# A nanobody against a DUF2147 protein, one side chain at a time

Our starting design was a nanobody that sat against its target, the DUF2147 domain-containing protein of Shimia thalassica, mainly through its CDR2 and CDR3 loops. The structures and binding outcomes we will discuss all came from computation, and none from experiment.

Here is the target: MKTALRSVAIAATILTAGLAQADILGTWRTEPSDGATLDVKIAACGDALCGHVVDVNGGADASLIGTQIIKGMTGSDAAGYSGGQIFAPDTGKWYRSKISRSGNNISVSGCVAGGLICRSQIWTTR

And here is the starting binder: QVQLVESGGGLVQAGDSLRLACAASGIALSDASVGWFRQAPGKEREYIARISRSGLIIYYADSVKGRYTISRDNAKNTAYLQMNSLKPEDTANYYCAAGPGLGFFSTRDTYDYWGQGTQVTVSS

Modelled complex:
Amino acid sequence: MKTALRSVAIAATILTAGLAQADILGTWRTEPSDGATLDVKIAACGDALCGHVVDVNGGADASLIGTQIIKGMTGSDAAGYSGGQIFAPDTGKWYRSKISRSGNNISVSGCVAGGLICRSQIWTTR
Amino acid sequence: QVQLVESGGGLVQAGDSLRLACAASGIALSDASVGWFRQAPGKEREYIARISRSGLIIYYADSVKGRYTISRDNAKNTAYLQMNSLKPEDTANYYCAAGPGLGFFSTRDTYDYWGQGTQVTVSS
């Protein structure tokens, strides 16, 4: 009993609670593409994370609002987020994607060539 | 063999409007990012407008914003630049260009194909 006590349970609870949360949830602003930005809300969708456009700025078409641009993303802050895809509104295509924390921001990538060639953006919290 | 042919240039007066057209062959403009550039005598080529491959992202340089409108008619495989409230400073050779559209991965597209240019001269 005293050992079961052992603060270990308390410490583990605190640690597991912190590790269980997906810190990329919330609303993020994309890097500008020729001055256009999107505000993207990342939220849980089933067993994965999804992202939907909630606002646009610059030359981005308002018809993008409500459009899903991230799907199937899984993972954690510690392991990184992968397995999903991202839609690029300028090309109109889906790309394999990864997401990771970059300080107080997130790094969001789109990849081609089976994942061998990737480029990333830094999205800022809104 | 890809070809871009600009038309619609000419001599106009300050305050007039012109519509440039860029007719493409050998590629589908629905699969391309289209840019417009201009070059005045003795100056470097200026990037003035772009319509992304999807048509959902549009760019204008500050020098033309609010006066120029880029558009595309995929059925005619033609891009357009509507130029309103023209000024003598808009006098230049105007070029269209087309490329694959890499907007997500870059802040500016690269352009593989260029037209020969069409001259716009705006007199005061």

Residues are numbered sequentially along each chain, with no antibody numbering scheme.

Two loop aspartates on the target organized the interface. Around Asp34 stood the binder's Tyr47, Arg50 and Tyr59, while the Pro89–Asp90 loop was held by the binder's Ser52, Arg53 and Ser54. Further along CDR2, Leu56 and Ile58 made backbone hydrogen bonds to the target's Asp61 and Gly59. From CDR3, Phe104 and Phe105 lay against the target's strands.

Each variant carried one replacement, made in the best design so far, which we will call the current lead. Only replacements that improved on it were kept.

## 1. Leu56 to Arg

The binder's Leu56, in CDR2, shared a backbone hydrogen bond with the target's Asp61 and rested against Asp61 and Leu64. With arginine there, predicted association was strongly disfavored relative to the starting design. No reliable pose emerged, so we can only infer that a long, flexible side chain was a poor substitute for leucine's compact shape.

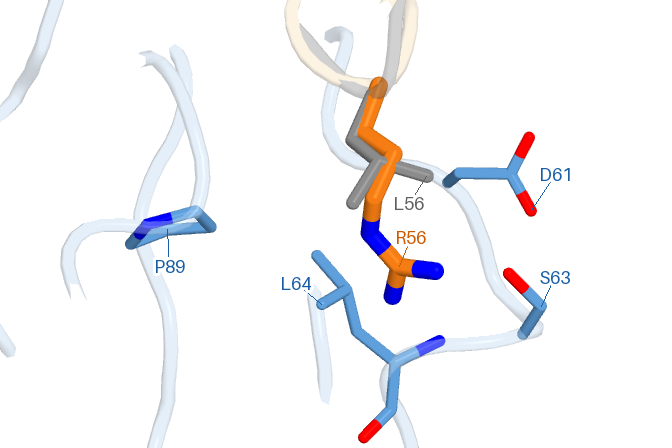
Leu56 to Arg, laid onto the earlier pose near target Asp61, Ser63, Leu64 and Pro89, with the old side chain gray, the new one orange and target residues blue. Here and below, any dashes link polar atoms that lie close in one sampled model; the text goes by what most predictions agree on, which may be fewer bonds.

## 2. Tyr59 to Leu

Elsewhere in CDR2, the binder's Tyr59 lay against the target's Asp34. Given leucine instead, the binder was predicted to bind far less strongly. The model could not place it with confidence. Perhaps the aspartate needed the broad, flat cover of a ring.

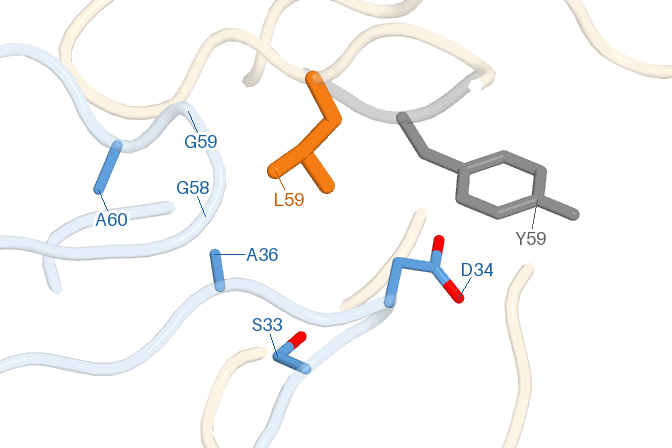
Tyr59 to Leu, with target Ser33, Asp34, Ala36, Gly58, Gly59 and Ala60.

## 3. Tyr111 to Phe

The binder's Tyr111, in CDR3, had no lasting contact with the target. In the phenylalanine variant, the modelled bond with the target was stronger, and this became the current lead. Phe111 made no lasting contact either, although the binder's Leu56 now also reached target Phe87. Removing the hydroxyl may have changed how the loops settled, but the contacts leave the cause open.

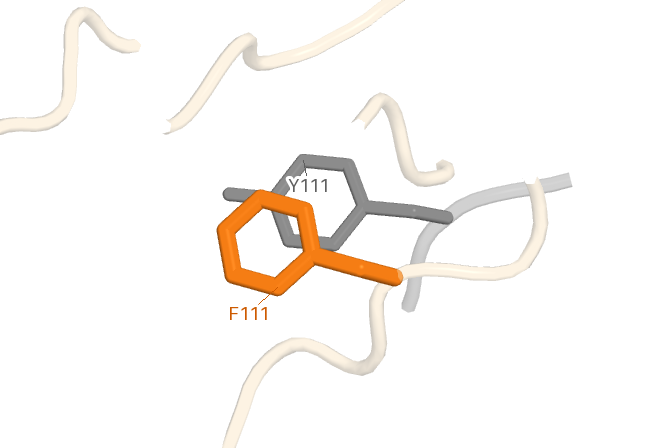
Tyr111 to Phe, with no target residue close enough to be drawn.

## 4. Arg53 to Gln

In CDR2, the binder's Arg53 made a backbone hydrogen bond with target Asp90 and touched Thr91 and Lys93. Predicted binding with glutamine improved, and the replacement joined Phe111 in the current lead. Gln53 kept the Asp90 bond and the Thr91 contact. Arginine had held a positive charge close to that of Lys93, so a neutral side chain probably relieved repulsion.

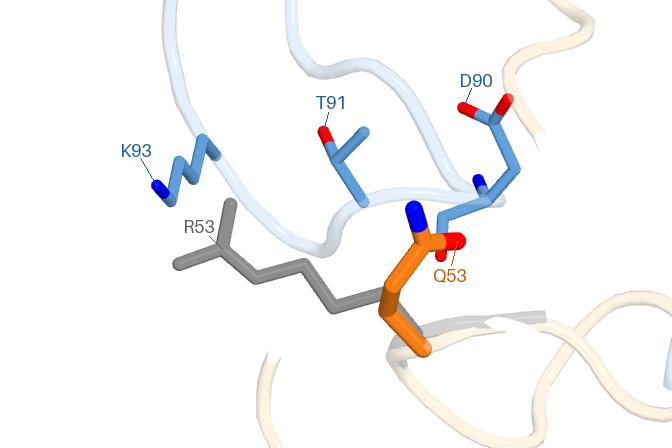
Arg53 to Gln, with target Asp90, Thr91 and Lys93.

## 5. Gly103 to Phe

The binder's Gly103, in CDR3, hydrogen-bonded to target Asp90 through its backbone. On this prediction, phenylalanine made binding about the same, so glycine stayed. The new ring reached target Tyr95, Gly110, Val112 and Ile117 through Arg119. However, the Asp90 bond disappeared, and the binder's Phe105 left target Ala88. The gains and losses apparently cancelled.

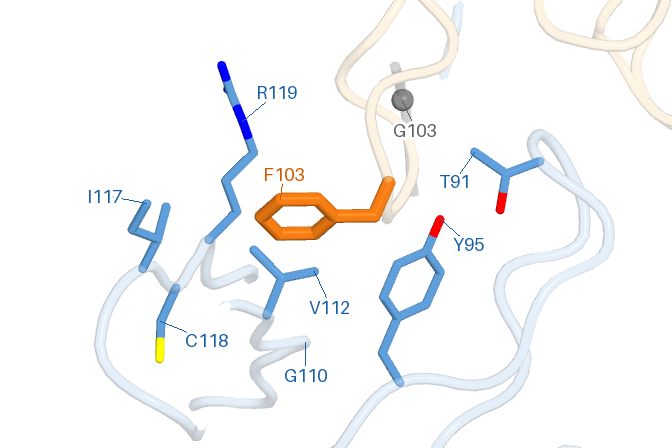
Gly103 to Phe, with the old binder laid onto the new pose near target Tyr95, Gly110, Val112, Ile117, Cys118 and Arg119.

## 6. Leu56 to Val

By now the binder's Leu56 touched target Asp61, Leu64 and Phe87, with its backbone bond to Asp61 intact. After the change to valine, computed binding deteriorated sharply. Val56 retained only Leu64. The binder's Ile58 lost its backbone bond to target Gly59 and Ile57 left Ala36, although Arg50 gained a hydrogen bond to Ser33. The shorter side chain seems to have unseated this stretch of CDR2.

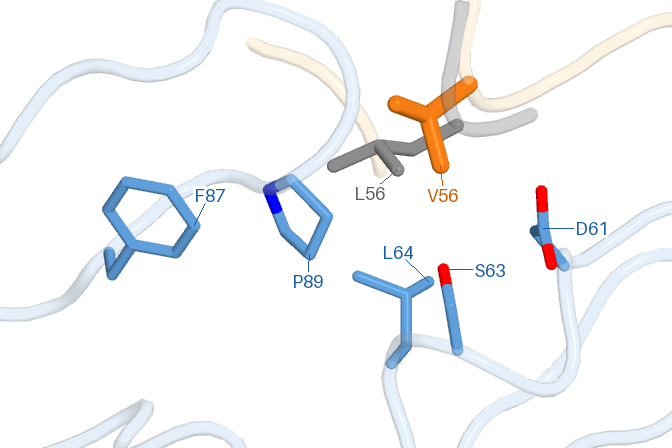
Leu56 to Val, with target Asp61, Ser63, Leu64, Phe87 and Pro89.

## 7. Thr107 to Pro

The binder's Thr107, in CDR3, only grazed the target's Arg119. For the proline variant, predicted association was favored over the current lead, and we carried it forward with Gln53 and Phe111. Pro107 settled against Arg119. Its ring plausibly offered a better surface for that long side chain, and may also have stiffened the loop.

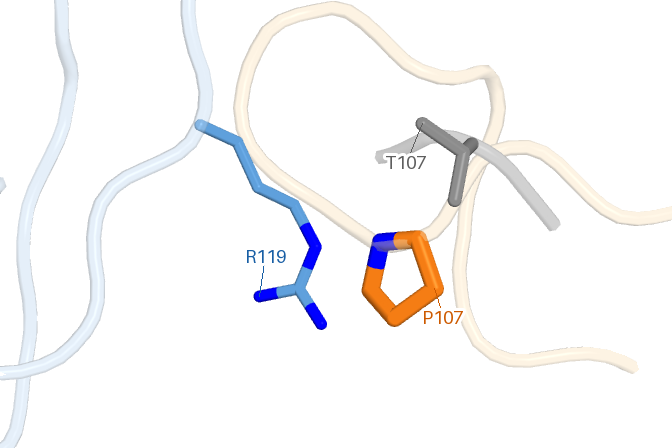
Thr107 to Pro, with target Arg119.

## 8. Ser54 to Gln

The binder's Ser54, in CDR2, hydrogen-bonded to the backbone of target Pro89 and Asp90. With glutamine in its place, the binder was expected to bind much less strongly. Gln54 lay against target Thr91 and Gly92 without those bonds. The binder's Ser52 also lost its bond to Asp90, and Leu56 left Phe87. Serine's short reach was probably what let its hydroxyl meet that backbone.

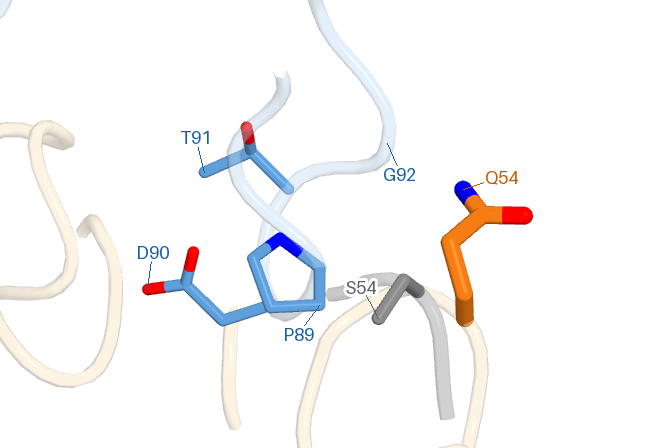
Ser54 to Gln, with target Pro89, Asp90, Thr91 and Gly92.

## 9. Ser52 to Asn

Nearby, the binder's Ser52 nestled against target Asp90 and hydrogen-bonded to its backbone. In the asparagine variant, the predicted bond with the target was far weaker than in the current lead. There was no dependable pose to inspect. Asparagine can hydrogen-bond too, but it may have been too large for this spot.

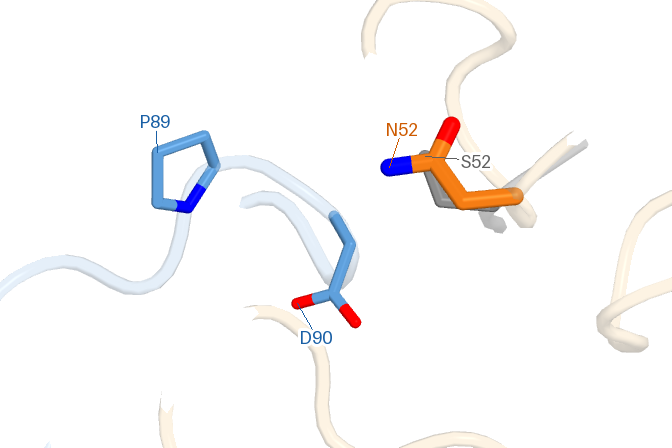
Ser52 to Asn, with target Pro89 and Asp90.

## 10. Phe104 to Leu

In the current lead, the binder's Phe104 had moved from its starting position and lay among target Thr30, Ser33, Leu38, Pro89 and Asp90. Modelled binding with leucine worsened. Leu104 touched Ile86, Pro89 and Gln121, making a backbone hydrogen bond to the last, while the binder's Leu56 lost Phe87. The smaller side chain presumably could not fill the ring's place.

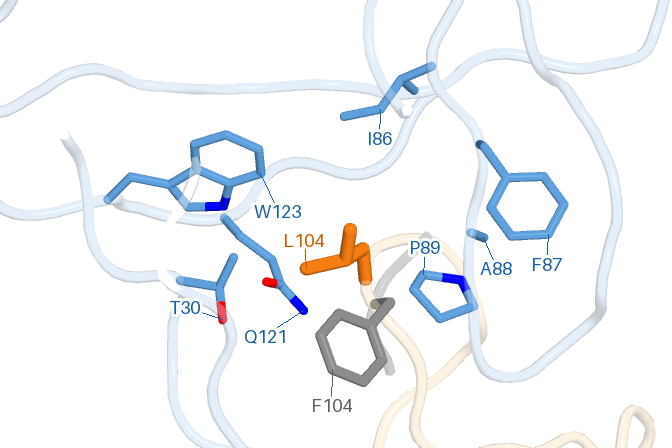
Phe104 to Leu, with target Thr30, Ile86, Phe87, Ala88, Pro89, Gln121 and Trp123.

## 11. Arg50 to Phe

The binder's Arg50, in CDR2, formed a salt bridge with target Asp34. On this prediction, phenylalanine made binding much weaker. The variant found no trustworthy pose, most likely because a nonpolar ring left the aspartate without its positive partner.

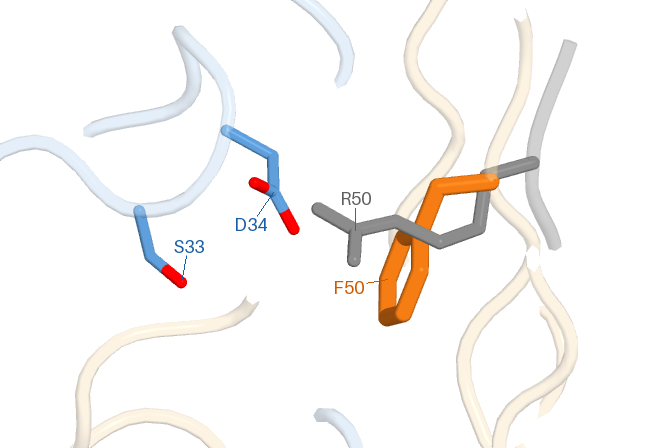
Arg50 to Phe, with target Ser33 and Asp34.

## 12. Leu56 to Lys

We return to the binder's Leu56, against target Asp61, Leu64 and Phe87. After the change to lysine, predicted binding deteriorated. Lys56 kept the backbone bond and the Asp61 and Leu64 contacts, and added a salt bridge to Asp61 and a hydrogen bond to Ser63. But it lost Phe87, and the binder's Ile57 lost Ala36. The new polar bonds apparently did not make up for leucine's fit.

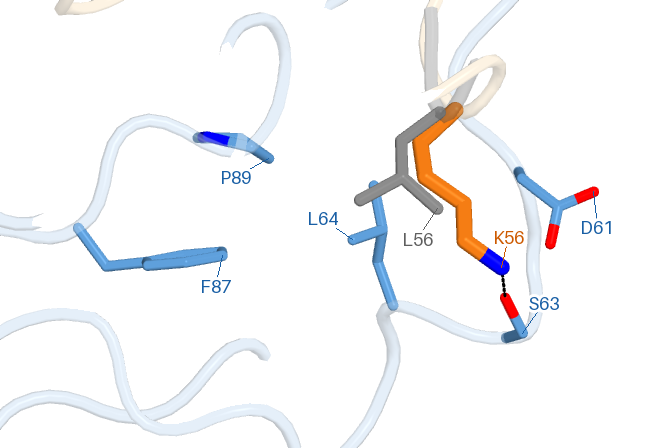
Leu56 to Lys, with target Asp61, Ser63, Leu64, Phe87 and Pro89.

## 13. Tyr59 to Gly

The binder's Tyr59 still covered target Asp34. For the glycine variant, computed association was heavily disfavored relative to the current lead. Gly59 held no lasting contact with the target, which suggests again that the tyrosine side chain was doing useful work.

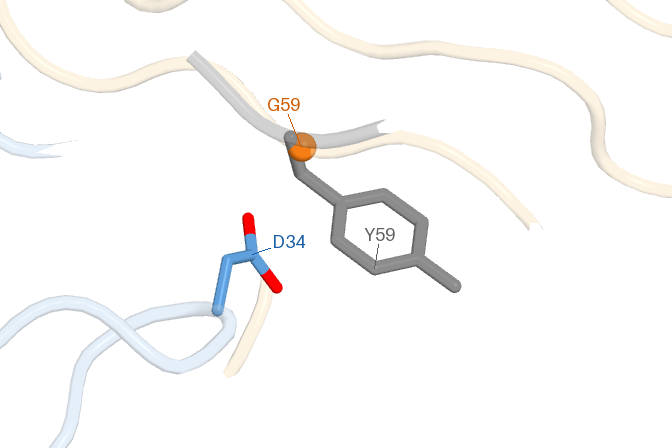
Tyr59 to Gly, with target Asp34.

## 14. Ser54 to Gly

The binder's Ser54, as we saw, bonded to the backbone of target Pro89 and Asp90. With glycine there, the binder was predicted to bind far less strongly. Gly54 only brushed Asp90. The binder's Phe105 and Ser106 gained backbone bonds to that aspartate, but Leu56 left Phe87, and Ile57 left Ala36 and Pro89. Smallness alone was not enough, so the hydroxyl probably mattered.

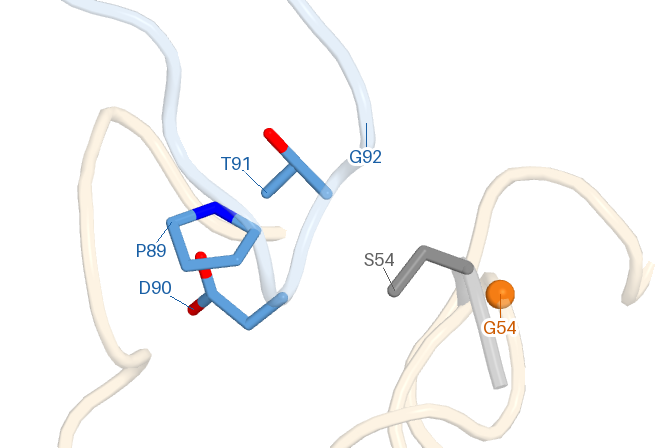
Ser54 to Gly, with target Pro89, Asp90, Thr91 and Gly92.

## 15. Pro107 to Asp

The binder's Pro107 rested against target Arg119. In the aspartate variant, the modelled bond with the target was weaker than in the current lead. Despite the opposite charges, no salt bridge appeared, and Asp107 scarcely reached the arginine. As with threonine, proline's close contact or its rigidity seems to have been missed.

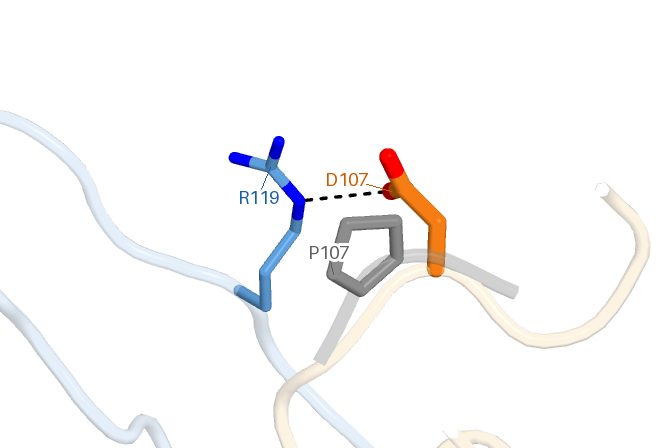
Pro107 to Asp, with target Arg119.

## 16. Leu56 to Met

The binder's Leu56 sat between target Asp61, Leu64 and Phe87. Predicted binding with methionine worsened greatly. Met56 kept the backbone bond, Leu64 and Phe87, and traded its packing against Asp61 for Pro89. So modest a shift does not explain so large a drop, though it fits a preference for leucine's exact shape.

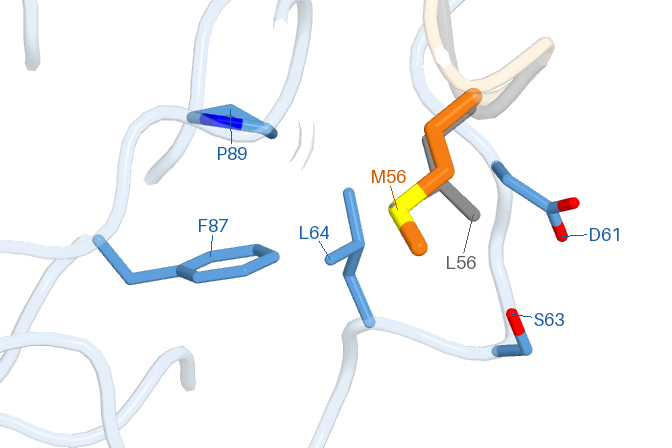
Leu56 to Met, with target Asp61, Ser63, Leu64, Phe87 and Pro89.

## 17. Tyr59 to Asn

Consider again the binder's Tyr59, against target Asp34. On this prediction, asparagine made binding far weaker. Asn59 touched Asp34 and hydrogen-bonded to its backbone, and the binder's Arg50 gained contact there too. Yet Tyr47 lost its hydrogen bond to Asp34, and Leu56 left Phe87. The tyrosine ring may have supported the whole arrangement around the aspartate.

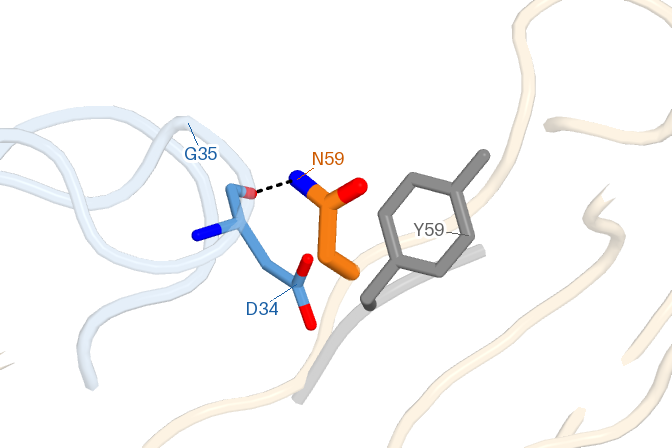
Tyr59 to Asn, with target Asp34 and Gly35.

## 18. Leu102 to Glu

In the current lead, the binder's Leu102, in CDR3, leaned on target Asp90 and made backbone hydrogen bonds to Ser33 and Asp90. After the change to glutamate, computed binding deteriorated. Glu102 kept no stable target contact, plausibly because the nearby aspartate repelled it.

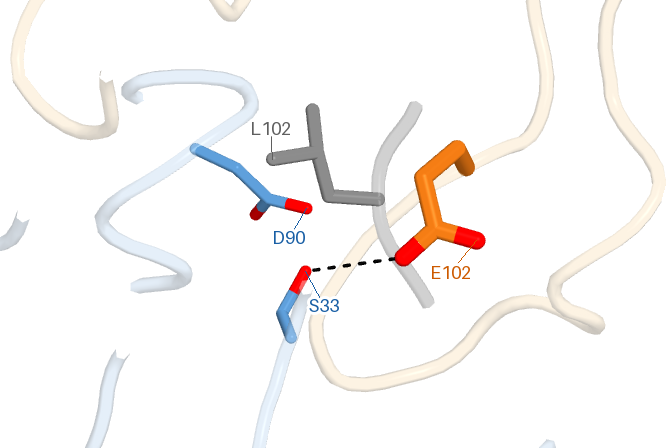
Leu102 to Glu, with target Ser33 and Asp90.

## What this target wants from a binder

The best design was variant 7, combining Tyr111 to Phe, Arg53 to Gln and Thr107 to Pro. It had a confidently modelled interface and was predicted to bind far better than the start.

Here is its sequence: QVQLVESGGGLVQAGDSLRLACAASGIALSDASVGWFRQAPGKEREYIARISQSGLIIYYADSVKGRYTISRDNAKNTAYLQMNSLKPEDTANYYCAAGPGLGFFSPRDTFDYWGQGTQVTVSS

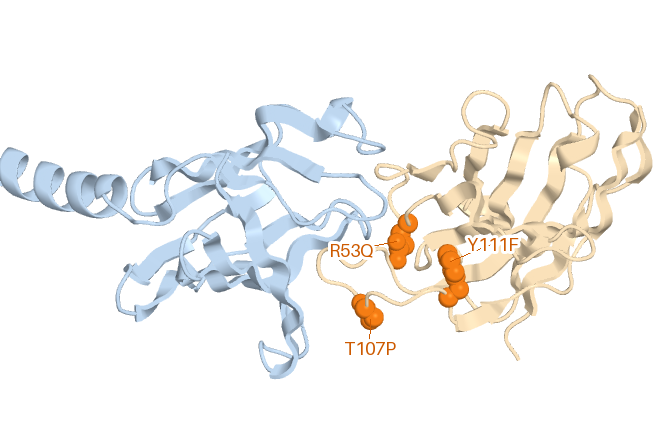
The whole final complex, with the target pale blue, the binder pale orange and the side chains that differ from the start as orange spheres.

The predictions favored a CDR2 that fit closely around the target's loops. At target Asp34, that meant the positive charge of the binder's Arg50 and the ring of Tyr59, supported by framework Tyr47. At the target's Pro89–Asp90 loop, it meant small hydroxyl side chains at binder positions 52 and 54, with neutral glutamine at 53, near target Lys93. Against target Leu64 and Phe87, leucine at binder position 56 outdid every alternative tried, whether charged or hydrophobic.

In CDR3, the predictions favored leucine at 102, the aromatic ring at 104, proline at 107 against target Arg119, and phenylalanine at 111, away from the interface. Position 103 tolerated either glycine or phenylalanine.

They argued against placing like charges beside the target's Lys93 or Asp90, and against resizing the CDR2 side chains that already fit. They also warned against judging a replacement by its new contacts alone, since an added salt bridge or hydrogen bond could come with weaker predicted binding when neighboring contacts were lost.